# Designing a minibinder against a DUF465 domain-containing protein

Our target is a DUF465 domain-containing protein from Alphaproteobacteria.

The target sequence: MAHVRVTNVNHPIPQELMSEKAVSRLVARHGELENELAELTAGPTVDWDGVKLIKRRKLEVAEQLEALKRRLQ

The starting binder, 80 residues long: SSIEEEILEILLELLQKNTEALKEYAKKNGPKVNPFISELLDLEVAVEVALETGDYDAEQVKEYMEEFEDILERVIKKIQ

Computed backbone of the complex, before any changes:
Amino acid sequence: MAHVRVTNVNHPIPQELMSEKAVSRLVARHGELENELAELTAGPTVDWDGVKLIKRRKLEVAEQLEALKRRLQ
Amino acid sequence: SSIEEEILEILLELLQKNTEALKEYAKKNGPKVNPFISELLDLEVAVEVALETGDYDAEQVKEYMEEFEDILERVIKKIQ
Repeated sequence: MAHVRVTNVNHPIPQELMSEKAVSRLVARHGELENELAELTAGPTVDWDGVKLIKRRKLEVAEQLEALKRRLQ
Repeated sequence: SSIEEEILEILLELLQKNTEALKEYAKKNGPKVNPFISELLDLEVAVEVALETGDYDAEQVKEYMEEFEDILERVIKKIQ
């Protein structure tokens, strides 16, 4: 006969679930930046200053993902 | 400033100069070097951020230099 144990888990939203939403948002942001980059490079004339800016933003998102991963460990 | 920092600053200058040269080449010769311009910009951004944050070591600096050399080798083969 199993012993019933009361676990006091009174949380509005588990931190793991909130972290999953944060990761998902950053992944979506990275994908949006990839799409913007593809649009900037699709034509015969490329706005290279715009391309560099988007690549910078992509790197910043990747660093935010890394920082979040380290916090979850 | 450390030797690694000095190397990265020189590398950044070389990246900027070669990026501009390839942009000029593409204006005259069409877009076939555009993927290499894109690769140089990726590396330029990475080196800029490394310098801003101080987050690098000798191995990472070596990897950046090797990537730069690889890009230029492929450019030369492409335009020969």

Every structure here, and every effect of a sequence change on binding, comes from computer prediction rather than measurement.

## Around the target's Lys52 and Lys55

We begin with the starting binder as our reference. Alanine in place of its Ser38 and aspartate in place of its Glu44 leave it a much weaker predicted binder. In the reference, Ser38 hydrogen-bonds to the target's Lys55, and Glu44 lies against the target's Lys52 in a salt bridge. Alanine has no hydroxyl and aspartate has less reach, so either could be responsible. The variant cannot be placed reliably on the target.

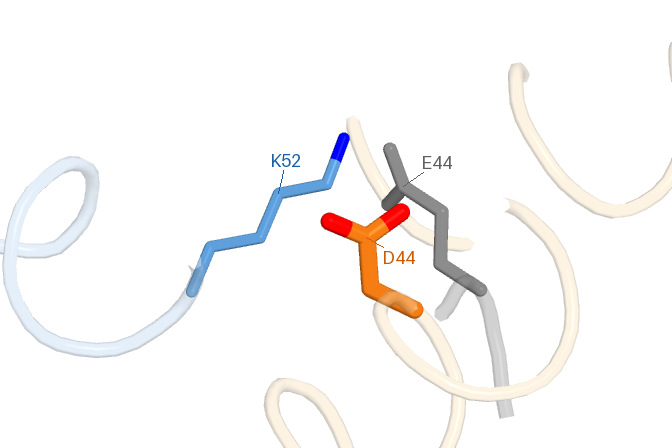
Aspartate in place of Glu44, overlaid on the reference pose near the target's Lys52, with the old side chain gray, the new one orange and target residues blue. Only one of the repeated predictions is pictured each time, with dashes for its possible hydrogen bonds; the text goes by what most predictions agree on, which may be fewer bonds.

Next come methionine in place of Leu41, tyrosine in place of Asp42 and glycine in place of Glu48. In a word, the prediction is worse, and by a long way. Leu41 normally nestles against the target's Trp48, Lys52 and Lys55, while Asp42 and Glu48 form salt bridges to Lys55 and Lys52 respectively. No dependable pose emerges, plausibly because both acids are gone and glycine also loosens the helix.

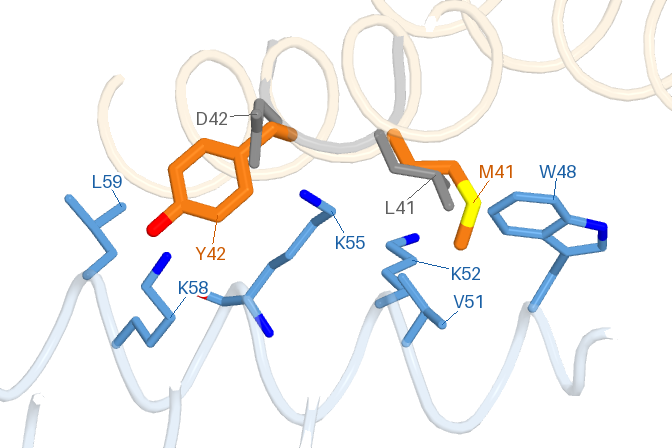
Tyrosine in place of Asp42 and methionine in place of Leu41, overlaid on the reference pose near the target's Trp48, Lys52 and Lys55.

Now we examine tyrosine in place of Ile37, methionine in place of Glu44 and tyrosine in place of Glu48, and the result is a large predicted loss. Ile37 rests on the target's Trp48, and both glutamates pair with its Lys52. The docking becomes uncertain, as we might expect when that lysine loses its acidic partners, though the bulkier residue at 37 may also matter.

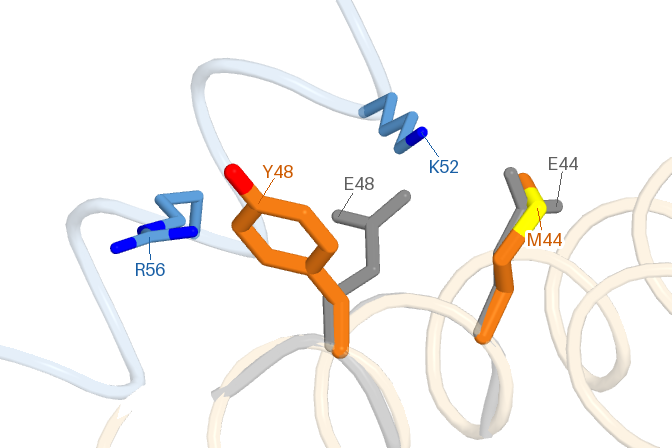
Tyrosine in place of Glu48 and methionine in place of Glu44, overlaid on the reference pose beside the target's Lys52 and Arg56.

## Across the site, from the target's Trp48 to its Leu59

For predicted binding, the combination of threonine in place of Lys23, phenylalanine in place of Asn34 and leucine in place of Glu44 is detrimental. Lys23, on the binder's first helix, and Asn34, on its second, both lie against the target's Trp48 in the reference. Here the binder shifts: Thr23 meets the target's Leu33, and Phe34 meets its Leu33, Glu34 and Leu37. Leu44 finds no lasting partner, and the new hydrophobic contacts apparently fail to repay what is lost.

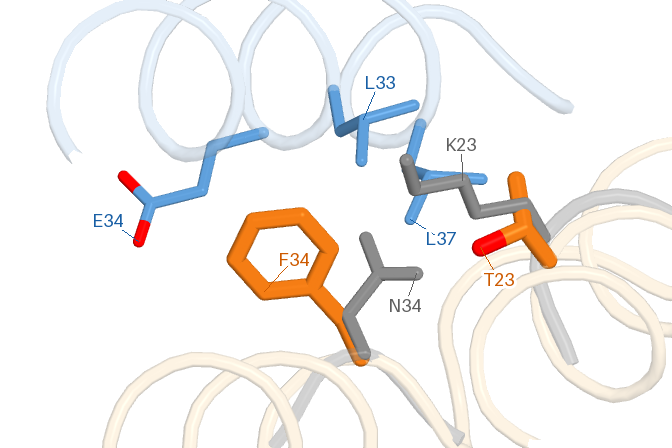
Phenylalanine in place of Asn34 and threonine in place of Lys23, with the old binder overlaid on the new pose by the target's Leu33, Glu34 and Leu37.

If we put serine in place of Asp42, glycine in place of Ala46 and aspartate in place of Glu52, predicted binding goes down sharply. The reference has salt bridges from Asp42 to the target's Lys55 and from Glu52 to its Arg56, while Ala46 just grazes its Leu59. In the variant's altered pose, Ser42 hydrogen-bonds to the target's His30, Asp52 only brushes its Lys21 and Arg25, and Gly46 holds no contact. Those bridges may help fix where the helix sits.

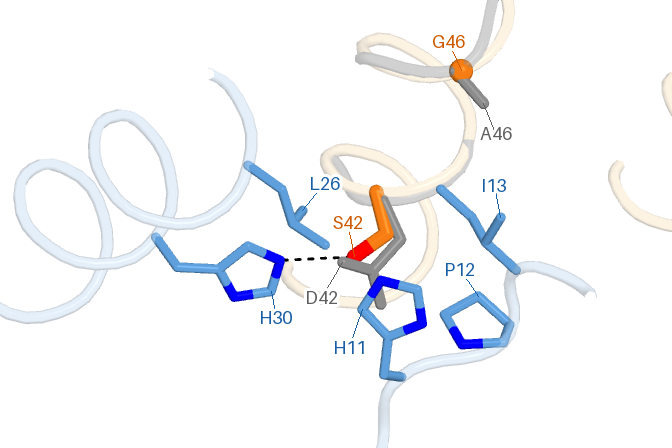
Serine in place of Asp42 and glycine in place of Ala46, with the old binder overlaid on the new pose near the target's Leu26 and His30.

Tyrosine in place of Lys23, phenylalanine in place of Leu41 and glycine in place of Ala46 leave us with a far weaker binder in the model. Positions 23 and 41 both abandon the target's Trp48. Tyr23 lies against the target's Leu33 and Leu37 and hydrogen-bonds to its Glu36, Phe41 settles by its His30 and Leu33, and Gly46 has no partner. Perhaps the rings fit the original site poorly, or the glycine weakens the helix.

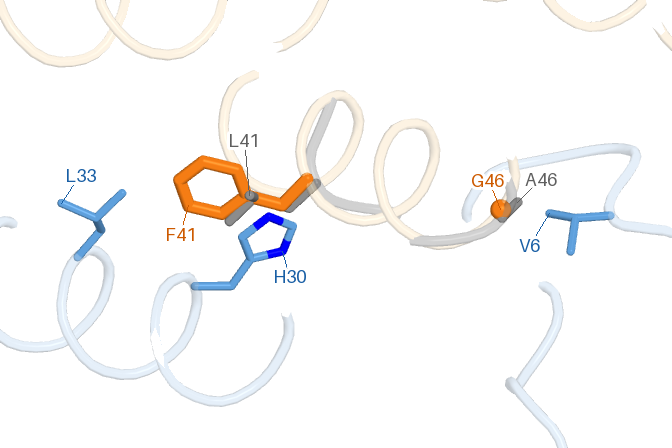
Phenylalanine in place of Leu41 and glycine in place of Ala46, with the old binder overlaid on the new pose near the target's His30 and Leu33.

If I had to sum up leucine in place of Asn34 with valine in place of Ile37, the predicted verdict would be much worse. Both original residues touch the target's Trp48, and the variant has no trustworthy pose. These look like mild mutations, and they spare every salt bridge. I infer that the tryptophan needs a particular fit, which hydrophobic character alone does not supply.

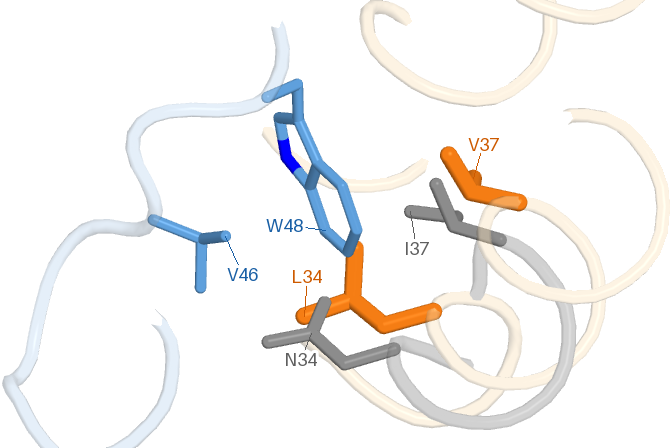
Leucine in place of Asn34 and valine in place of Ile37, beside the target's Val46 and Trp48.

We turn to arginine in place of Lys23, lysine in place of Glu44 and aspartate in place of Glu52, and find a steep computed loss against the reference. The model cannot settle on a pose. Lys44 would present a positive charge to the target's Lys52, where there was a salt bridge. Asp52 might also fall short of the target's Arg56, and Arg23 might sit differently on its Trp48.

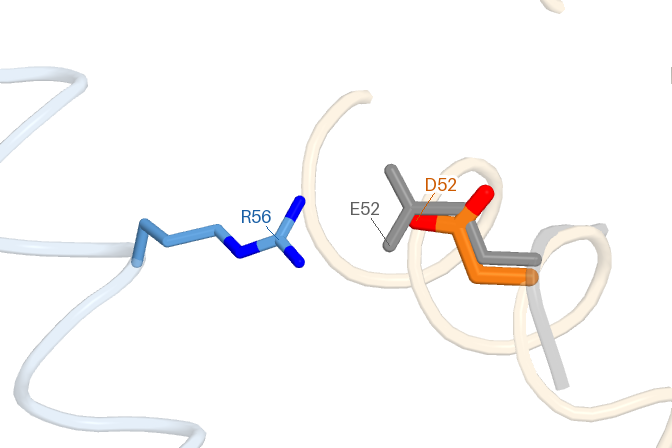
Aspartate in place of Glu52, overlaid on the reference pose next to the target's Arg56.

Tryptophan in place of Ile37, together with glutamate in place of Leu41, is predicted to be severely detrimental. Both original side chains help cover the target's Trp48, and no clear docking survives. An acid might seem attractive so near the target's Lys52 and Lys55, but Leu41 offers them and the tryptophan a nonpolar surface. Burying a charge there is probably costly, and the large ring at 37 may add crowding.

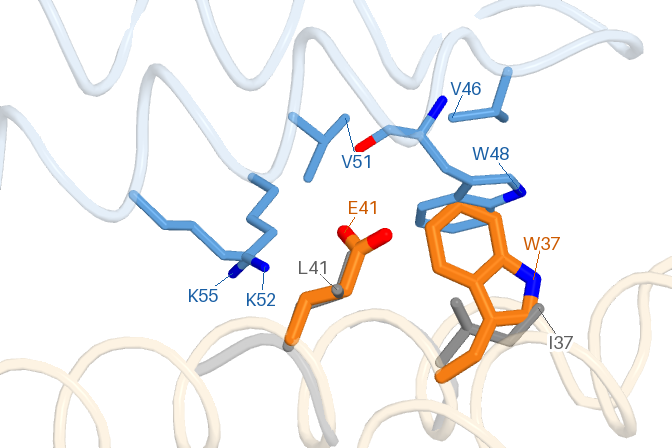
Glutamate in place of Leu41 and tryptophan in place of Ile37, overlaid on the reference pose near the target's Trp48, Lys52 and Lys55.

With methionine in place of Asn34, phenylalanine in place of Ile37 and glutamate in place of Val49, expected binding drops a long way. The mutations touch both ends of the site: residues 34 and 37 lie on the target's Trp48, and Val49 on its Arg56 and Leu59. Glutamate would be a poor partner for that leucine, but with the placement unresolved, we cannot tell which end gives way.

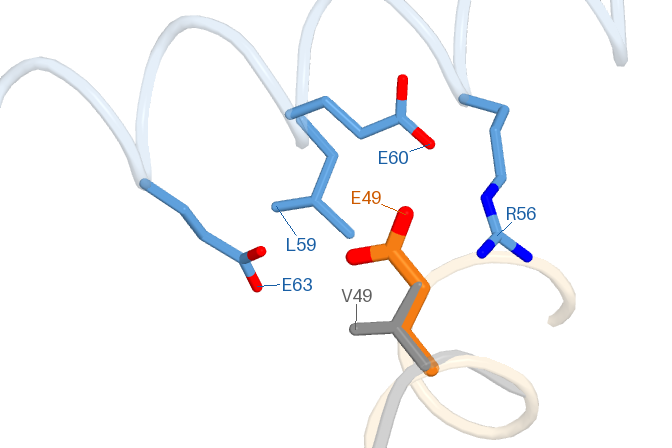
Glutamate in place of Val49, overlaid on the reference pose among the target's Arg56, Leu59, Glu60 and Glu63.

## The target's basic stripe: Lys52, Lys55 and Arg56

Methionine in place of Leu41, glutamate in place of Asp42 and arginine in place of Glu52 make for a much weaker predicted binder, with no convincing pose. The first two keep the general chemistry facing the target's Trp48 and Lys55, though they change its shape. The third sets arginine against the target's Arg56, where a salt bridge stood. Repulsion is a natural suspect, but this round does not isolate it.

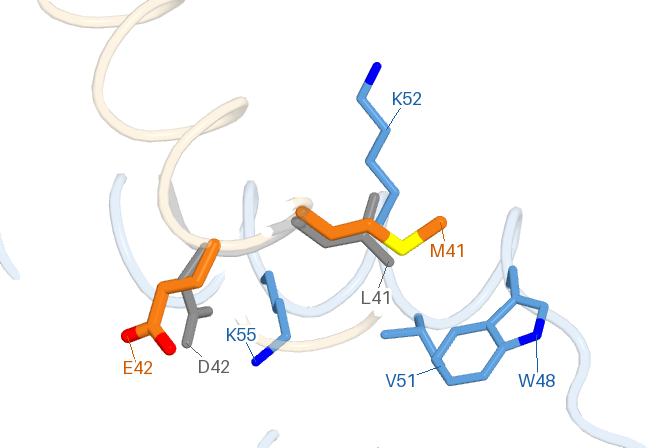
Methionine in place of Leu41 and glutamate in place of Asp42, near the target's Trp48, Val51, Lys52 and Lys55.

My summary of glutamate in place of Lys23, tyrosine in place of Leu41 and aspartate in place of Glu48 is far worse, as computed. The position of the binder is again in doubt. Tyrosine may be too bulky for the space Leu41 fills among the target's Trp48, Lys52 and Lys55. Meanwhile, the binder's contact with that tryptophan at 23 changes charge, and its acid at 48 has less reach toward Lys52.

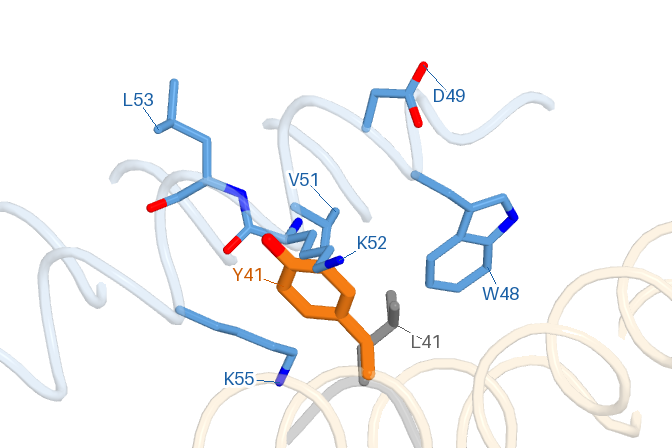
Tyrosine in place of Leu41, overlaid on the reference pose near the target's Trp48, Lys52 and Lys55.

The next variant has arginine in place of Glu48 and lysine in place of Glu52, and the result is a predicted loss. These glutamates pair with the target's Lys52 and Arg56, respectively. With both charges reversed, the binder adopts another pose, in which neither new residue keeps hold of the target. Since nothing else is mutated, this is fairly direct support for keeping acids along this stretch.

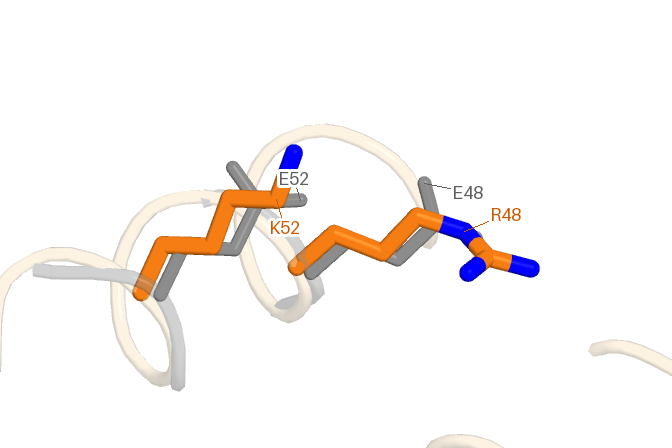
Arginine in place of Glu48 and lysine in place of Glu52, with the old binder overlaid on the new pose and no target residue near enough to draw.

## Around the target's Leu59, and back toward Trp48

For modelled binding, leucine in place of Ala46, serine in place of Glu48 and leucine in place of Glu52 are strongly detrimental together. Ala46 only skims the target's Leu59, whereas the glutamates bridge to its Lys52 and Arg56. Neutral side chains cannot make those bridges, which may explain why no reliable pose appears.

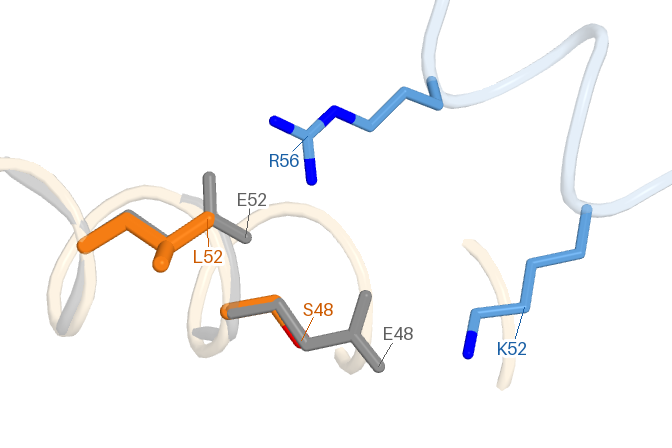
Leucine in place of Glu52 and serine in place of Glu48, overlaid on the reference pose by the target's Lys52 and Arg56.

If we apply leucine in place of Ala46 along with serine in place of Glu73, predicted binding goes up. The longer Leu46 now sits properly against the target's Leu59. Position 73, on the binder's third helix, has no sustained target contact before or after. The added hydrophobic contact is the visible explanation, though Ser73 could contribute indirectly. It also suggests that the previous round suffered mainly from losing its glutamates. We carry both mutations forward in the new reference.

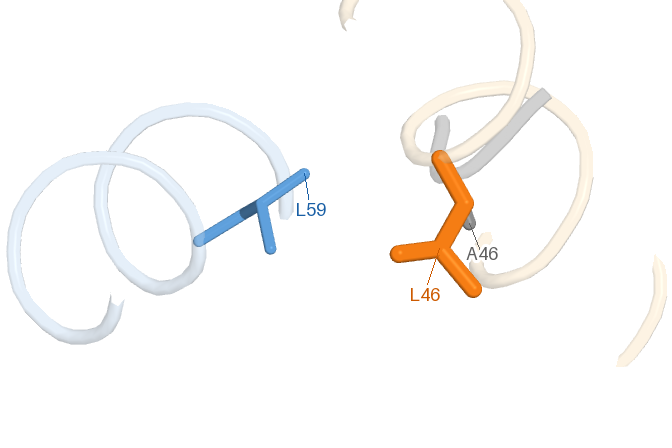
Leucine in place of Ala46, next to the target's Leu59.

Glutamate in place of Lys23, arginine in place of Asn34 and alanine in place of Leu46 leave the binder much weaker than this new reference, by prediction. Glu23 still touches the target's Trp48. Arg34 lies against the target's Trp48 and Val46 and hydrogen-bonds to the backbone of its Gly43 and Pro44. The binder's Leu41 picks up the target's Val51, while Ala46 loses Leu59. These contacts do not readily explain so large a loss.

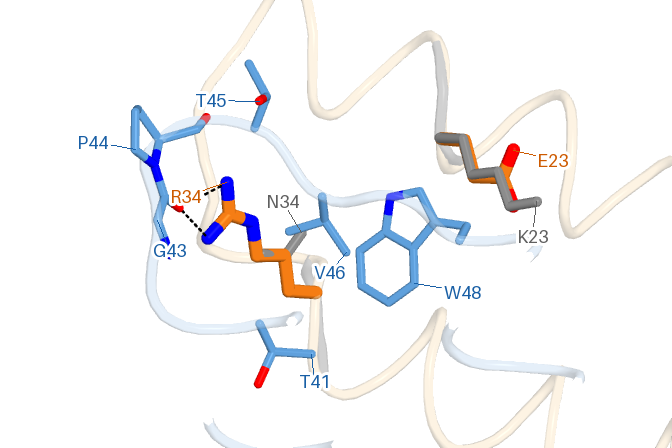
Arginine in place of Asn34 and glutamate in place of Lys23, with the old binder overlaid on the new pose near the target's Gly43, Pro44, Val46 and Trp48.

For tryptophan in place of Asp42 and tyrosine in place of Val49, my summary of the prediction is substantially worse. Tryptophan removes the salt bridge to the target's Lys55, and tyrosine adds bulk where Val49 meets its Arg56 and Leu59. With no secure pose to inspect, this round alone cannot separate the two.

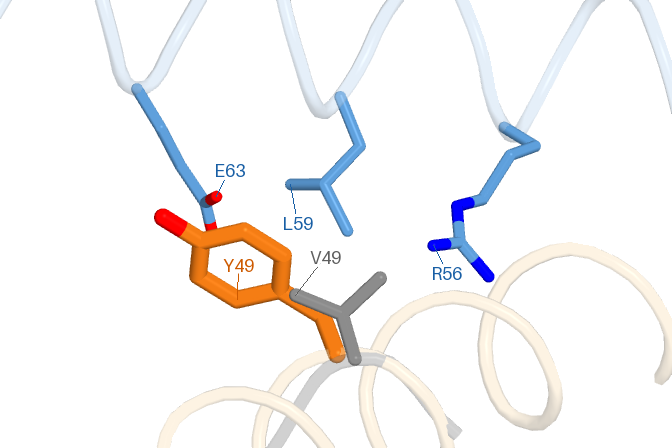
Tyrosine in place of Val49, overlaid on the reference pose near the target's Arg56, Leu59 and Glu63.

When we examine arginine in place of Ser38 and histidine in place of Leu41, the result is a heavy predicted loss. The binder relocates, giving up the hydrogen bond from Ser38 to the target's Lys55 and the seat of Leu41 by its Trp48. Arg38 instead lies on the target's Leu33 and Leu37 and forms a salt bridge with its Glu34, while His41 meets its Arg29 and Leu33. The original, lysine-rich site probably disfavors another positive charge, and histidine is a polar substitute for leucine.

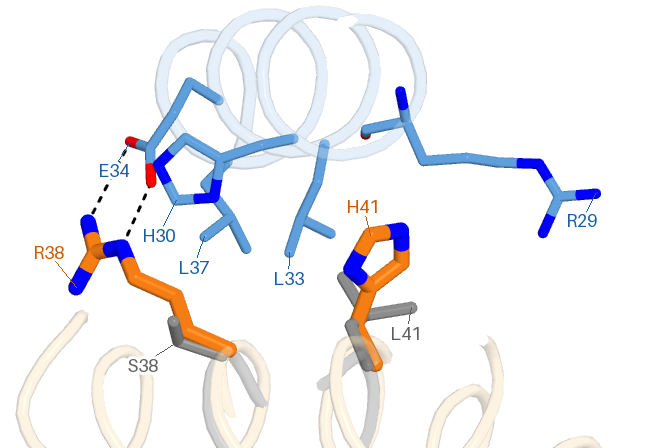
Histidine in place of Leu41 and arginine in place of Ser38, with the old binder overlaid on the new pose by the target's Arg29, Leu33, Glu34 and Leu37.

The combination of serine in place of Lys32, alanine in place of Leu46 and tyrosine in place of Val49 is beneficial for predicted binding. Tyr49 keeps valine's contacts with the target's Arg56 and Leu59 and extends to its Glu63. Ala46 returns to grazing Leu59, and position 32, in a binder loop, has no persistent contact either way. The binder's Asp55 now comes close to the target's Glu63, a potentially repulsive pairing. We carry all three mutations forward.

Notice that Tyr49 also appears in the much weaker variant with Trp42 and Leu46. That loss may therefore come from replacing Asp42, or from crowding among large side chains. Likewise, returning to Ala46 now accompanies both a gain and a loss. The broader reach of Tyr49 is a plausible source of this gain, but no variant tests it alone.

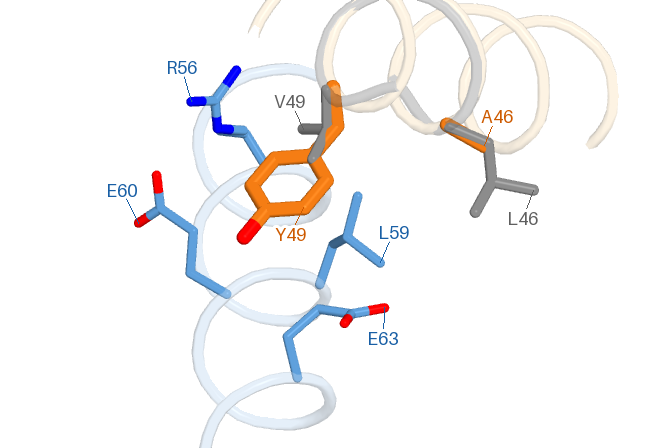
Tyrosine in place of Val49 and alanine in place of Leu46, near the target's Arg56, Leu59, Glu60 and Glu63.

## What this target wants from a binder

That last variant is the best design overall, with a confidently modelled interface and better predicted binding than the start. It differs from the starting binder by Ser32, Tyr49 and Ser73.

The final sequence: SSIEEEILEILLELLQKNTEALKEYAKKNGPSVNPFISELLDLEVAVEYALETGDYDAEQVKEYMEEFEDILSRVIKKIQ

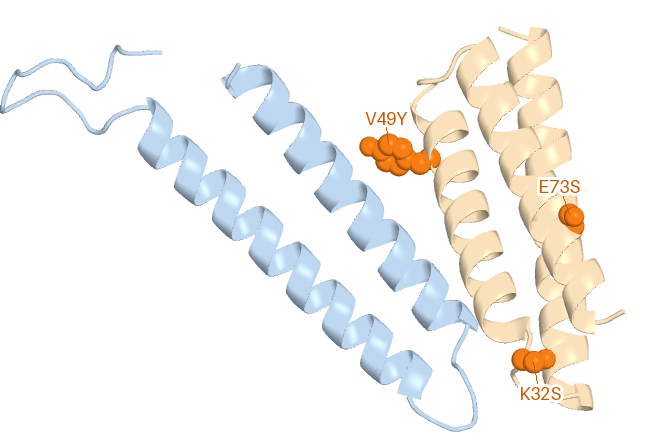
The whole final complex, with the target pale blue, the binder pale orange and the side chains that differ from the start as orange spheres.

The predictions favor a helix with a nonpolar center and acidic flanks. The binder's Leu41 and Val45 form that center, together covering the target's Trp48, Lys52, Lys55, Arg56 and Leu59. Val45 is never mutated, so its case rests on contacts alone. Around the target's Trp48, the predictions favor keeping the binder's Lys23, Asn34 and Ile37.

The target's basic residues appear to want acids of the right reach: Glu44 and Glu48 for its Lys52, Glu52 for its Arg56, and Asp42 for its Lys55, supported by the hydroxyl of Ser38. Near the target's Leu59 there seems to be room for more bulk, from leucine at binder position 46 or tyrosine at 49, though the two are never shown to work together.

The predictions argue against removing, shortening or reversing those acids, putting aromatic or polar side chains at 41, reshaping the contacts around the target's Trp48, and adding glycine to the binding helix. Because these mutations always come in groups, each warning is an inference. Overall, the favored designs preserve the tryptophan contacts and salt bridges, and extend their hold around the target's Leu59.